The target here is a POTRA domain-containing protein from Comamonadaceae, and the sequence shown may be only one domain of it. The binder is a 71-residue minibinder, mostly two long helices joined by a glycine- and proline-rich loop. Everything below is computed: the complexes are model-built, and each binding effect is a prediction scored from those modelled interfaces, not a measurement.

Target sequence: MPKSCPEKKKYRVLLKRAALAIALIVGGWYFVTPTYDRSHYSPRRVYRLDYYEASWLQRLTHMDMRYPHVIRLYRVEPRTLLGTSDVVDLWINGQLYWYLNPPMNKVRVGRDVVFENIPPECADCPPLTDAEIMP
Starting binder sequence: DEILRRILQILQPMLQEMLRKIIAEERELDRGEDGGGPPPFDSERMRRQMRRRIREIQFLIRILQIILRLL

Structure prediction before any mutation:
């Protein structure tokens, strides 16, 4: 029985250290993970913008911003990340523009977020209307 | 324990300042007095998110105070 008592104490210490490590990992993950806000699809659903509220870490490092977000642009099929913005403040102007009619080939969100060199959704389709560009 | 206490003591005033700023910004949004231009594009959604953030900061401050008391 010599290992049962020291093994129990060693096992309890290992369990406590494991629980602390898990708590730190979960807490750290929460602190650095942006919170999903919403998505907008392009007019023909070839592209998608995902909006995320800035993480706690990002908020602490950008305390001058009122409405901090991170925006990601995806192609839907195949699912491909085309770009990720820096932390930006959408307080003043968060208007979405699908400037996909050549030669513009860009997606804009507000004043500070621009995704350049974005191909048209469809080569033979009619140009997007003003209502489709600015939904 | 001593390092953790110091980190939490630094973090607490930062969270309280964030809380104060967000509350002020929500009041500014509710008053509609933020410059005479059109309101932000989706002000109701923004207000709901700010209220949620306020509750989260208040919760984090309470947890932080409890942890400091136990240390």
């Amino acid at each position: 029985m010599p290992k049962s008592c020291p093994e129990k104490k060693k096992y309890r210490v290992l369990l406590k250290r494991a629980a602390l490590a898990i708590a730190l990992i979960v807490g750290g993950w929460y602190f650095v993970t942006p919170t999903y806000d919403r998505s907008h699809y392009s007019p023909r659903r070839v592209y998608r913008l995902d909006y995320y509220e800035a993480s706690w870490l990002q908020r602490l490092t950008h305390m001058d911003m009122r409405y901090p977000h991170v925006i990601r642009l995806y192609r839907v099929e195949p699912r491909t990340l085309l770009g990720t913005s820096d932390v930006v403040d959408l307080w003043i102007n968060g208007q979405l523009y699908w400037y996909l009619n050549p030669p513009m080939n860009k997606v804009r969100v507000g004043r500070d977020v621009v995704f350049e060199n974005i191909p048209p959704e469809c080569a033979d389709c009619p140009p997007l209307t003003d209502a489709e560009i600015m939904p | 324990d001593e390092i953790l206490r110091r980190i939490l003591q630094i973090l607490q005033p930062m969270l309280q300042e964030m809380l104060r700023k967000i509350i002020a910004e929500e009041r500014e949004l509710d008053r509609g007095e933020d410059g005479g231009g059109p309101p932000p594009f989706d002000s109701e959604r923004m207000r709901r998110q700010m209220r949620r953030r306020i509750r989260e900061i208040q919760f984090l401050i309470r947890i932080l105070q409890i942890i400091l008391r136990l240390l």

The site on the target is a greasy, aromatic surface with charges around it. Target helices supply L20, A23, L24, Y30, F31, W56, R59 and L60, strands add D37, R38 and E53, and loops bring M63, R66, Y67 and W91. In the starting model, helix 1 of the binder lays M14 and M18 against the L60/M63 area, with K21, E25, E28 and L29 further along towards R66 and W91. Helix 2 brings R45 to D37, M46 and M50 to W91, Q49 to D37 and Y67, R52 and R53 to E53, and I57 and L60 to W56. Each variant below is judged against the best design so far, which at the outset is this one.

Start with the double variant K21E plus I57M. Bottom line on K21E with I57M: poorer predicted binding, so the starting design stays. In helix 1, K21 hydrogen-bonds to the backbone of target M63; in helix 2, I57 packs against target W56. The variant's model gives no reliable placement for either new side chain. Swapping a positive charge for a negative one may cost the M63 contact, but the pair can't be separated.

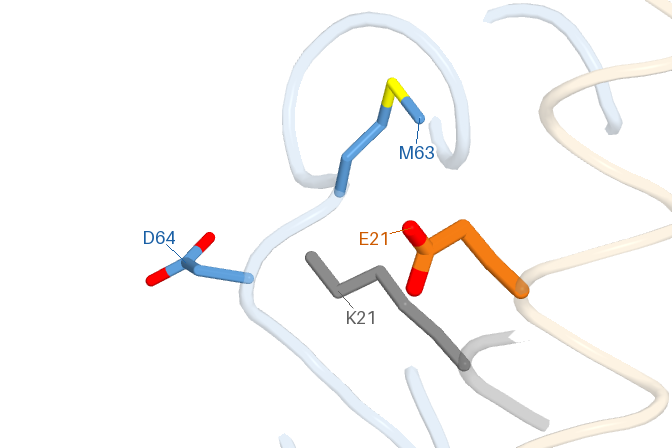
K21E on the binder, with the old side chain in gray, the new one in orange and target residues M63 and D64 in blue. Dashes in these pictures mark polar contacts in a single prediction; the description keeps to bonds found in a majority of the models.

Next is R45K, at the start of helix 2. With R45K, the binder likely ranks below the best design so far, which is kept. R45 forms a salt bridge with target D37 while sitting close to the like-charged R38. Lysine keeps the positive charge, so charge alone doesn't explain the drop. Arginine's larger polar head may suit this spot better, but the variant's pose is too uncertain to check.

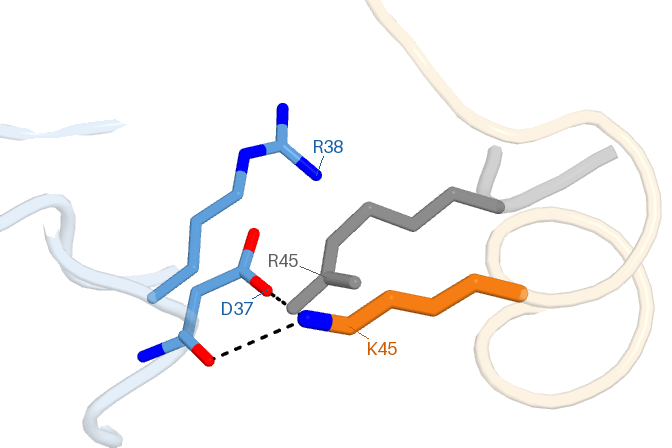
R45K on the binder, near target residues D37 and R38.

Now M18L, in the middle of helix 1. When M18L is introduced into the best design so far, predicted binding to the target improves by a large margin, and the variant is carried forward. M18 packs on target W56, R59, L60 and M63; L18 keeps all of these but R59. Around it, the binder's L15 picks up L60 and I22 picks up W56, while the D42 salt bridge with R38 disappears. A plausible reading is that the more compact leucine lets its neighbors settle against the greasy surface.

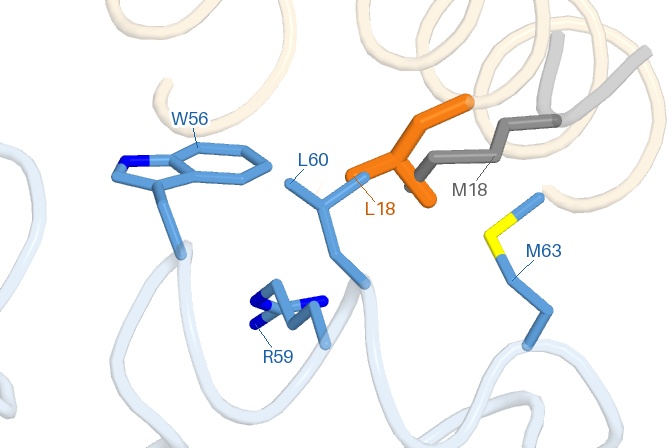
M18L on the binder, with target residues W56, R59, L60 and M63.

The next variant pairs M14L with K21Y, both in helix 1. Predicted binding by the M14L plus K21Y variant trails that of the best design so far by a wide margin, and it is dropped. Before the change, M14 packs on target L60, while K21 packs on M63 and hydrogen-bonds to the backbone of M65. Neither new residue can be placed with confidence. Tyrosine is bulkier than lysine and lacks its charge, which may not suit the spot, though M14L could share the blame.

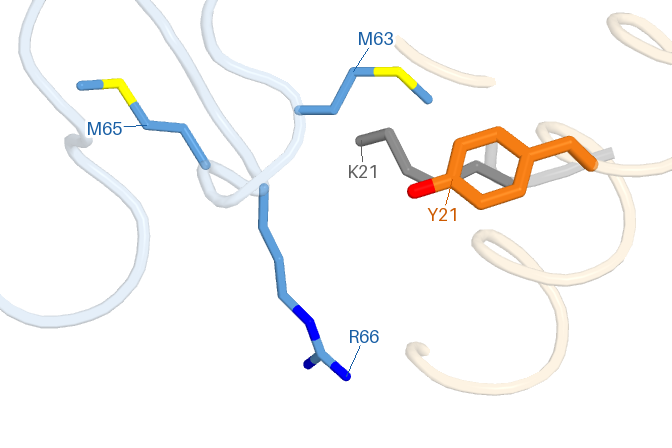
K21Y on the binder, with target residues M63, M65 and R66.

R53L changes a charged residue in helix 2 to a greasy one. Here is the call for R53L: predicted binding is up, plainly, and this becomes the best design so far. R53 has a salt bridge with target E53 but also crowds the like-charged R59, and it packs on W56 and R59. L53 gives up the salt bridge and keeps both packing contacts. The likely gain is a greasy partner for W56 without the repulsion, and the binder's own R52 is still nearby to serve E53.

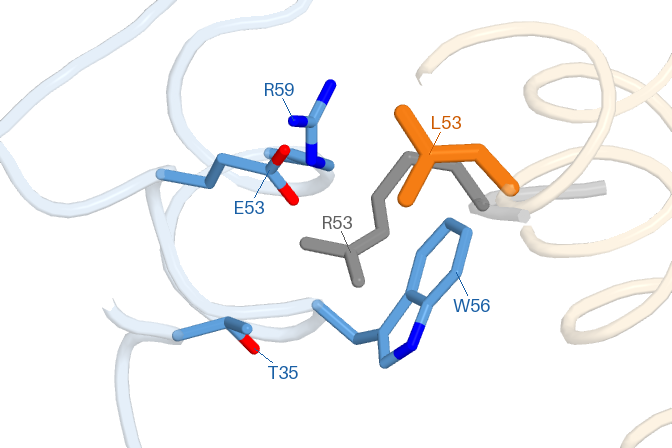
R53L on the binder, with target residues T35, E53, W56 and R59.

Back in helix 1, the next variant combines L15Y with K21L. The L15Y and K21L substitutions together are predicted to reduce affinity for the target sharply, so neither is kept. L15 packs on target F31 and L60, and K21 touches M63 and hydrogen-bonds to the backbone of M65. The model doesn't settle on a trustworthy position for the replacements. Leucine can't make K21's hydrogen bond, and tyrosine is larger than the leucine it replaces; either could matter, and this variant can't say which.

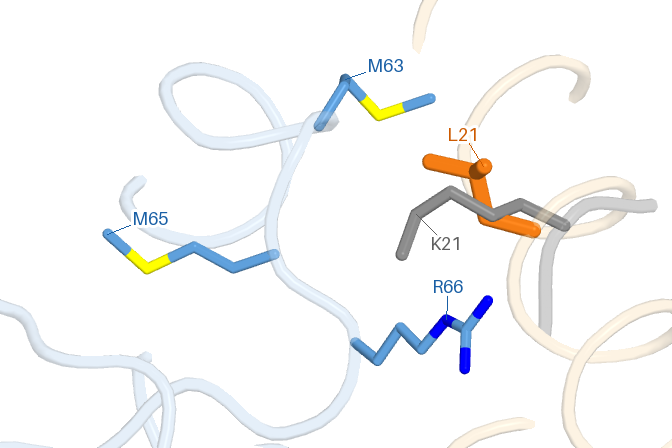
K21L on the binder, laid onto the earlier design's pose, with target residues M63, M65 and R66.

I57Y puts an aromatic ring opposite target W56. Bottom line on I57Y: much poorer predicted binding, and the previous design stands. Y57 still packs on W56, just as I57 does. The losses are in helix 1, where L18 and I22 come away from W56 and L15 from F31. That fits a ring too large for the space, pushing the neighboring helix out of place.

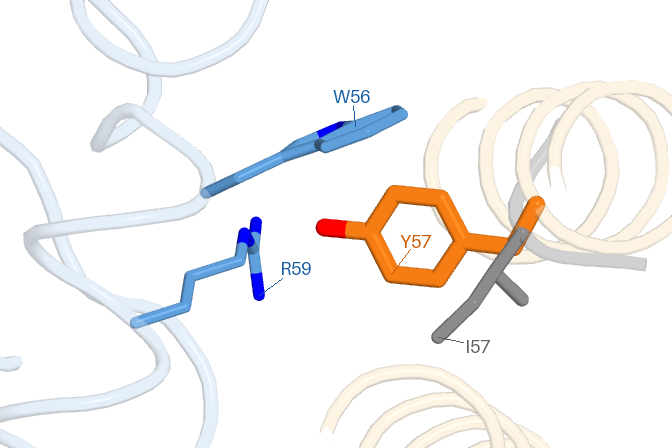
I57Y on the binder, with target residues W56 and R59.

I57A goes the other way at the same position. With I57A, the binder likely ranks alongside the best design so far, which remains the reference. Even the small A57 touches W56. Nearby contacts trade off: E17 gains M63 and E56 moves its hydrogen bond from Y30 to W56, while M14 loses L60 and L15 loses F31. The bulk of isoleucine seems unnecessary here.

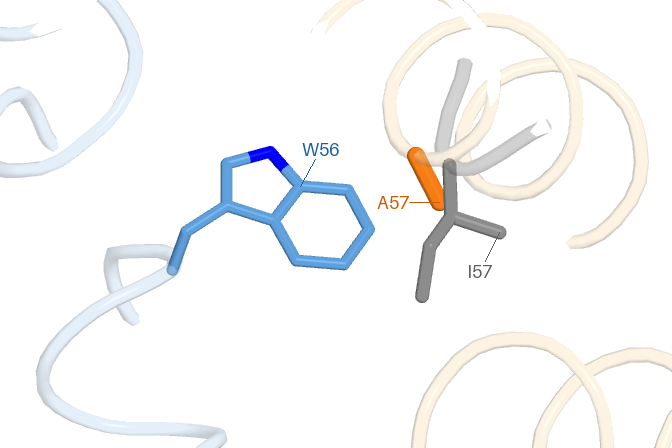
I57A on the binder, next to target residue W56.

The next variant keeps that alanine and adds a helix 1 change: K21N plus I57A. When K21N and I57A are introduced into the best design so far, predicted binding to the target holds steady, and nothing is carried forward. N21 is shorter than lysine and leaves only a marginal contact with M63, without the hydrogen bond to the M65 backbone. A57 stays on W56, and E17 and M50 gain contacts with M63 and Y67. Those gains may make up for what K21 gave.

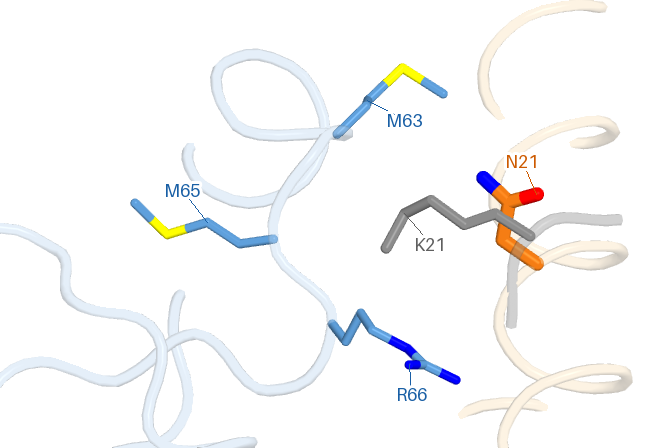
K21N on the binder, with target residues M63, M65 and R66.

L53M plus I57M places two methionines in helix 2. Predicted binding by the L53M plus I57M variant falls far behind that of the best design so far, and it is set aside. M53 holds W56 and R59 and even adds Y67, and M57 still packs on W56. Elsewhere, Q49 loses its contacts with E53 and Y67, and M14 leaves L60, although I67 and L71 gain greasy contacts. Methionine's greater flexibility may be part of the cost, but the contacts don't fully explain so large a drop.

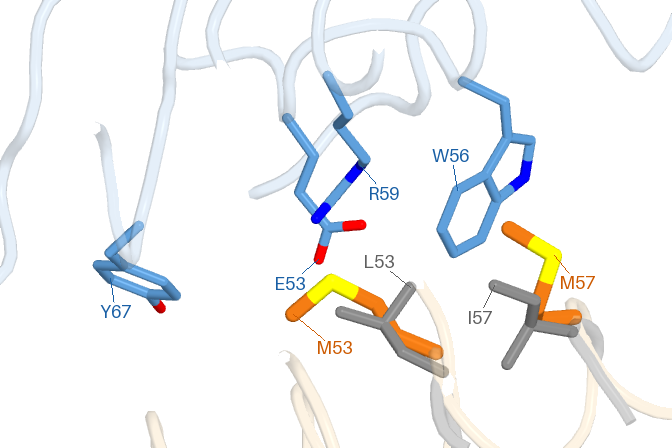
L53M and I57M on the binder, with target residues E53, W56, R59 and Y67.

E56Q and L71F come together next, the first in helix 2 and the second at the very end of the chain. Here is the call for E56Q with L71F: predicted binding is down, and the earlier design is retained. Q56 keeps E56's hydrogen bond to Y30 and adds packing on W56, while position 71 has no steady target contact before or after. What goes missing is in helix 1: L11 leaves F31 and I22 leaves W56. Why these two edits should cause that isn't clear from the contacts.

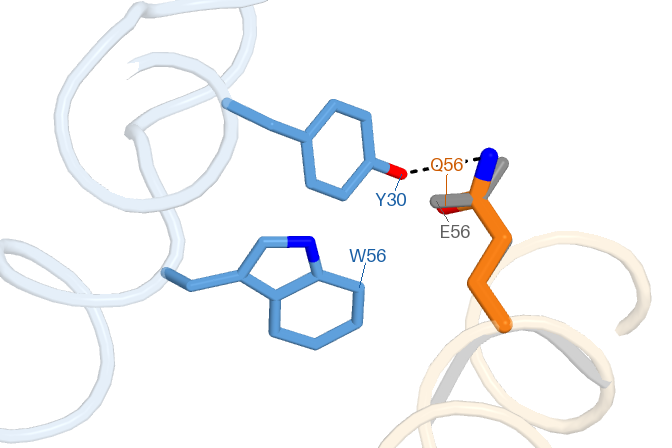
E56Q on the binder, with target residues Y30 and W56.

M46F swaps a flexible greasy side chain in helix 2 for a rigid ring. The M46F substitution is predicted to reduce affinity for the target severely, and it is not kept. Both M46 and F46 pack on Y67 and W91, so the direct contacts look the same. But L29 loses W91, I22 loses W56, and R45 loses its hydrogen bond to the backbone of D37. The stiffer ring probably fits less well among its neighbors.

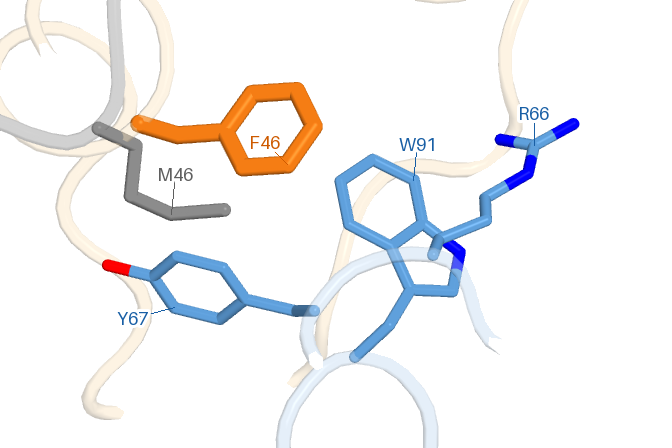
M46F on the binder, with target residues R66, Y67 and W91.

E28D, near the end of helix 1, keeps the charge and shortens the side chain. Bottom line on E28D: predicted binding is essentially unaffected, so the design doesn't change. E28 forms a salt bridge with target R66; D28 only grazes that arginine, consistent with its shorter reach. Losing this pairing seems to cost little in the predictions.

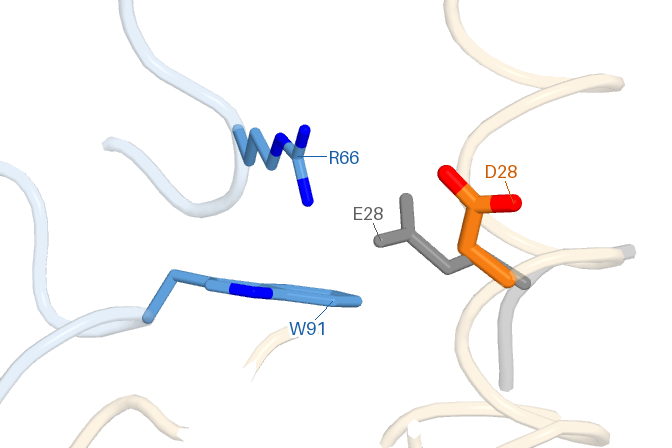
E28D on the binder, with target residues R66 and W91.

Next, E25N in helix 1 is combined with I57A in helix 2. With E25N and I57A, the binder likely ranks above the best design so far, by a plain margin, and both edits are carried forward. E25 packs on R66; N25 packs on R66 and W91 and hydrogen-bonds to R66. A57 keeps its touch on W56. Since I57A alone came out flat against this same design, the gain probably needs E25N, whose polar side chain suits R66, though E25N isn't tested alone.

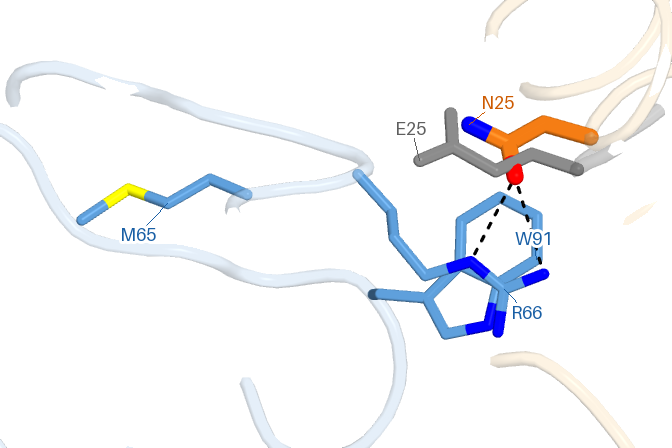
E25N on the binder, with target residues M65, R66 and W91.

I22Y and Q49S change one residue in each helix. When I22Y and Q49S are introduced into the best design so far, predicted binding to the target stays about level, and the reference is unchanged. Y22 still packs on W56 and adds a hydrogen bond to R59. S49 keeps only the hydrogen bond to E53, losing Q49's contacts with D37 and Y67, as expected from a shorter side chain. The gain and the loss may offset each other.

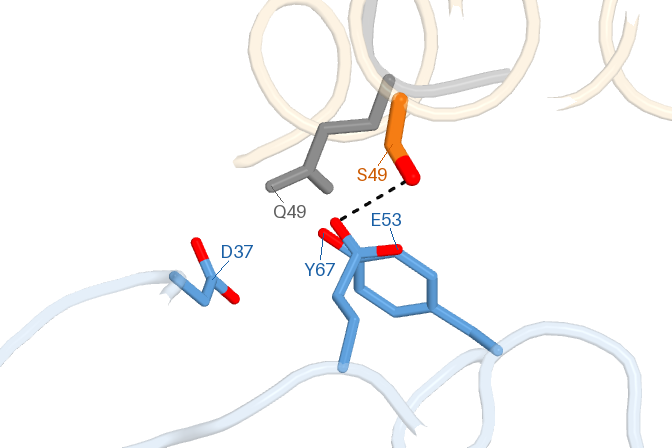
Q49S on the binder, with target residues D37, E53 and Y67.

L29V and G32M sit close together at the end of helix 1. Predicted binding by the L29V plus G32M variant trails that of the best design so far by a long way, and it is rejected. L29 packs on target W91, while G32 has no steady target contact. The variant's pose is too unsure to read either new side chain. Valine is smaller than leucine and may fill less of the space at W91, but the pair leaves that open.

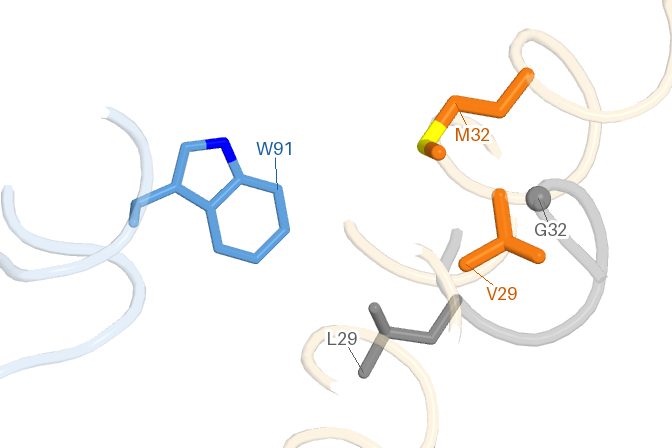
L29V and G32M on the binder, with target residue W91.

G32M is then tried by itself. Here is the call for G32M: predicted binding is far down, and glycine stays. This edit alone is enough to do heavy damage, so L29V's own effect remains unknown. With no target contact at G32 to lose, the trouble is probably within the binder, where glycine's flexibility may matter next to the loop. The model offers no dependable pose to confirm it.

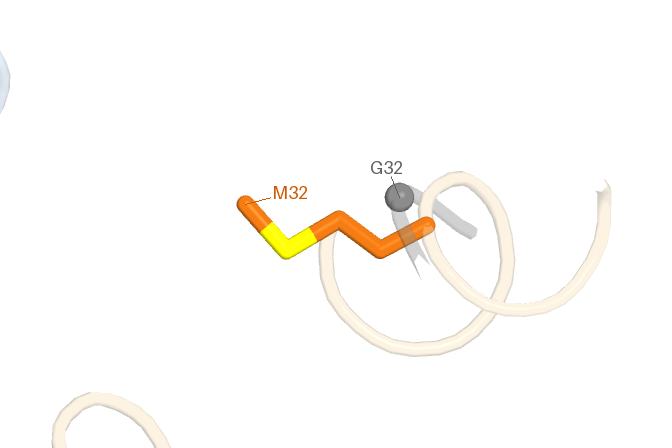
G32M on the binder, laid onto the earlier design's pose, with no target residue close enough to be drawn.

Q49S returns, this time with L60M, also in helix 2. The Q49S and L60M substitutions together are predicted to be roughly neutral with respect to affinity for the target, and the design stays as it is. S49 again keeps only E53. M60 holds on to W56 and trades Y30 for F31, a like-for-like swap of one greasy contact for another. N25 loses its hydrogen bond to R66, while D42 regains a salt bridge with R38.

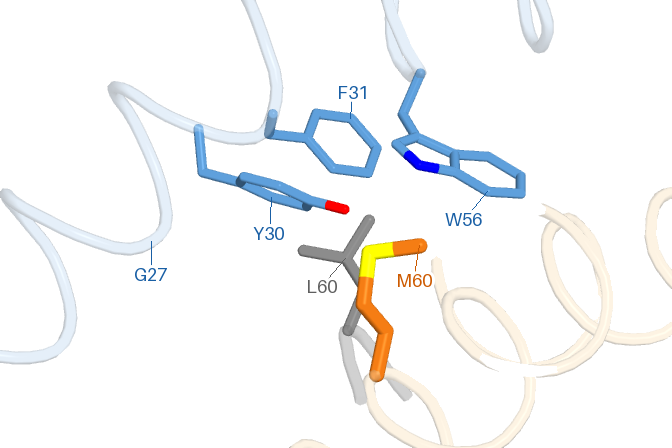
L60M on the binder, with target residues G27, Y30, F31 and W56.

F41E changes a loop residue that makes no steady target contact. Bottom line on F41E: predicted binding is about the same, and the edit is not adopted. E41 doesn't reach the target either. R45 loses its salt bridge and hydrogen bond with D37, while M14 gains L60. Why the R45 losses cost so little isn't evident from the contacts.

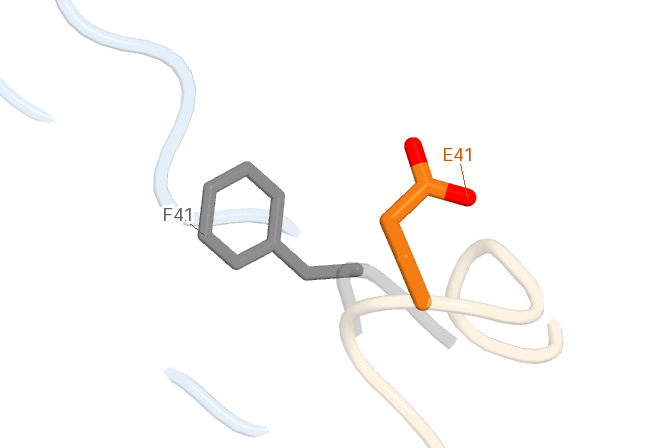
F41E on the binder, with the old binder laid onto the new pose and no target residue close enough to be drawn.

That leaves the variant from the E25N plus I57A trial as the overall best. It carries M18L, E25N, R53L and I57A, and is predicted to bind far better than the starting design.

Final binder sequence: DEILRRILQILQPMLQELLRKIIANERELDRGEDGGGPPPFDSERMRRQMRRLIREAQFLIRILQIILRLL

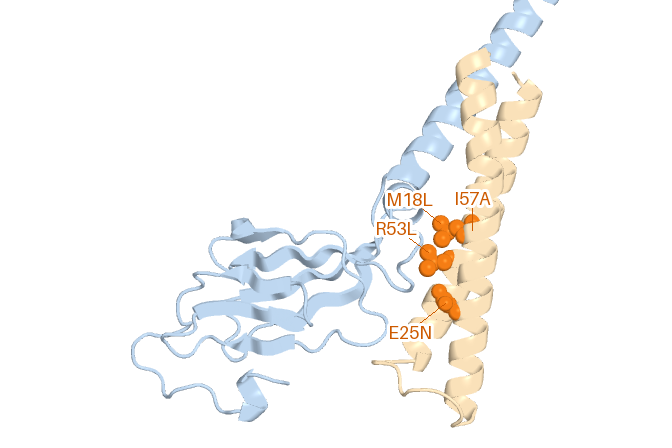
The whole final complex, with the target in pale blue, the binder in pale orange and the side chains that differ from the start as orange spheres.

So what does this target want from a binder? Above all, the predictions favor a well-packed greasy core around target W56, L60 and F31. Binder L11, L15, L18, I22, L53 and L60 do that work in the final model, with L18 and L53 the clearest gains. At position 57, small is fine: alanine holds level, tyrosine is heavily penalized, and methionine appears only in losing pairs. Further along, M46, M50 and L29 cover W91, and M46 is better left flexible than made into phenylalanine.

Around that core, polar residues need to match their partners. R45 opposite D37 is favored over lysine. N25 suits R66, with the caveat that it was only tried alongside I57A. E28 and Q49 look more forgiving, though Q49S was only seen in pairs. K21 is less clear: asparagine is tolerated next to I57A, while glutamate, tyrosine and leucine each fall in company with another edit. Finally, keep G32, which matters despite touching nothing on the target, and be wary of adding bulk where the two helices already fit closely against W56.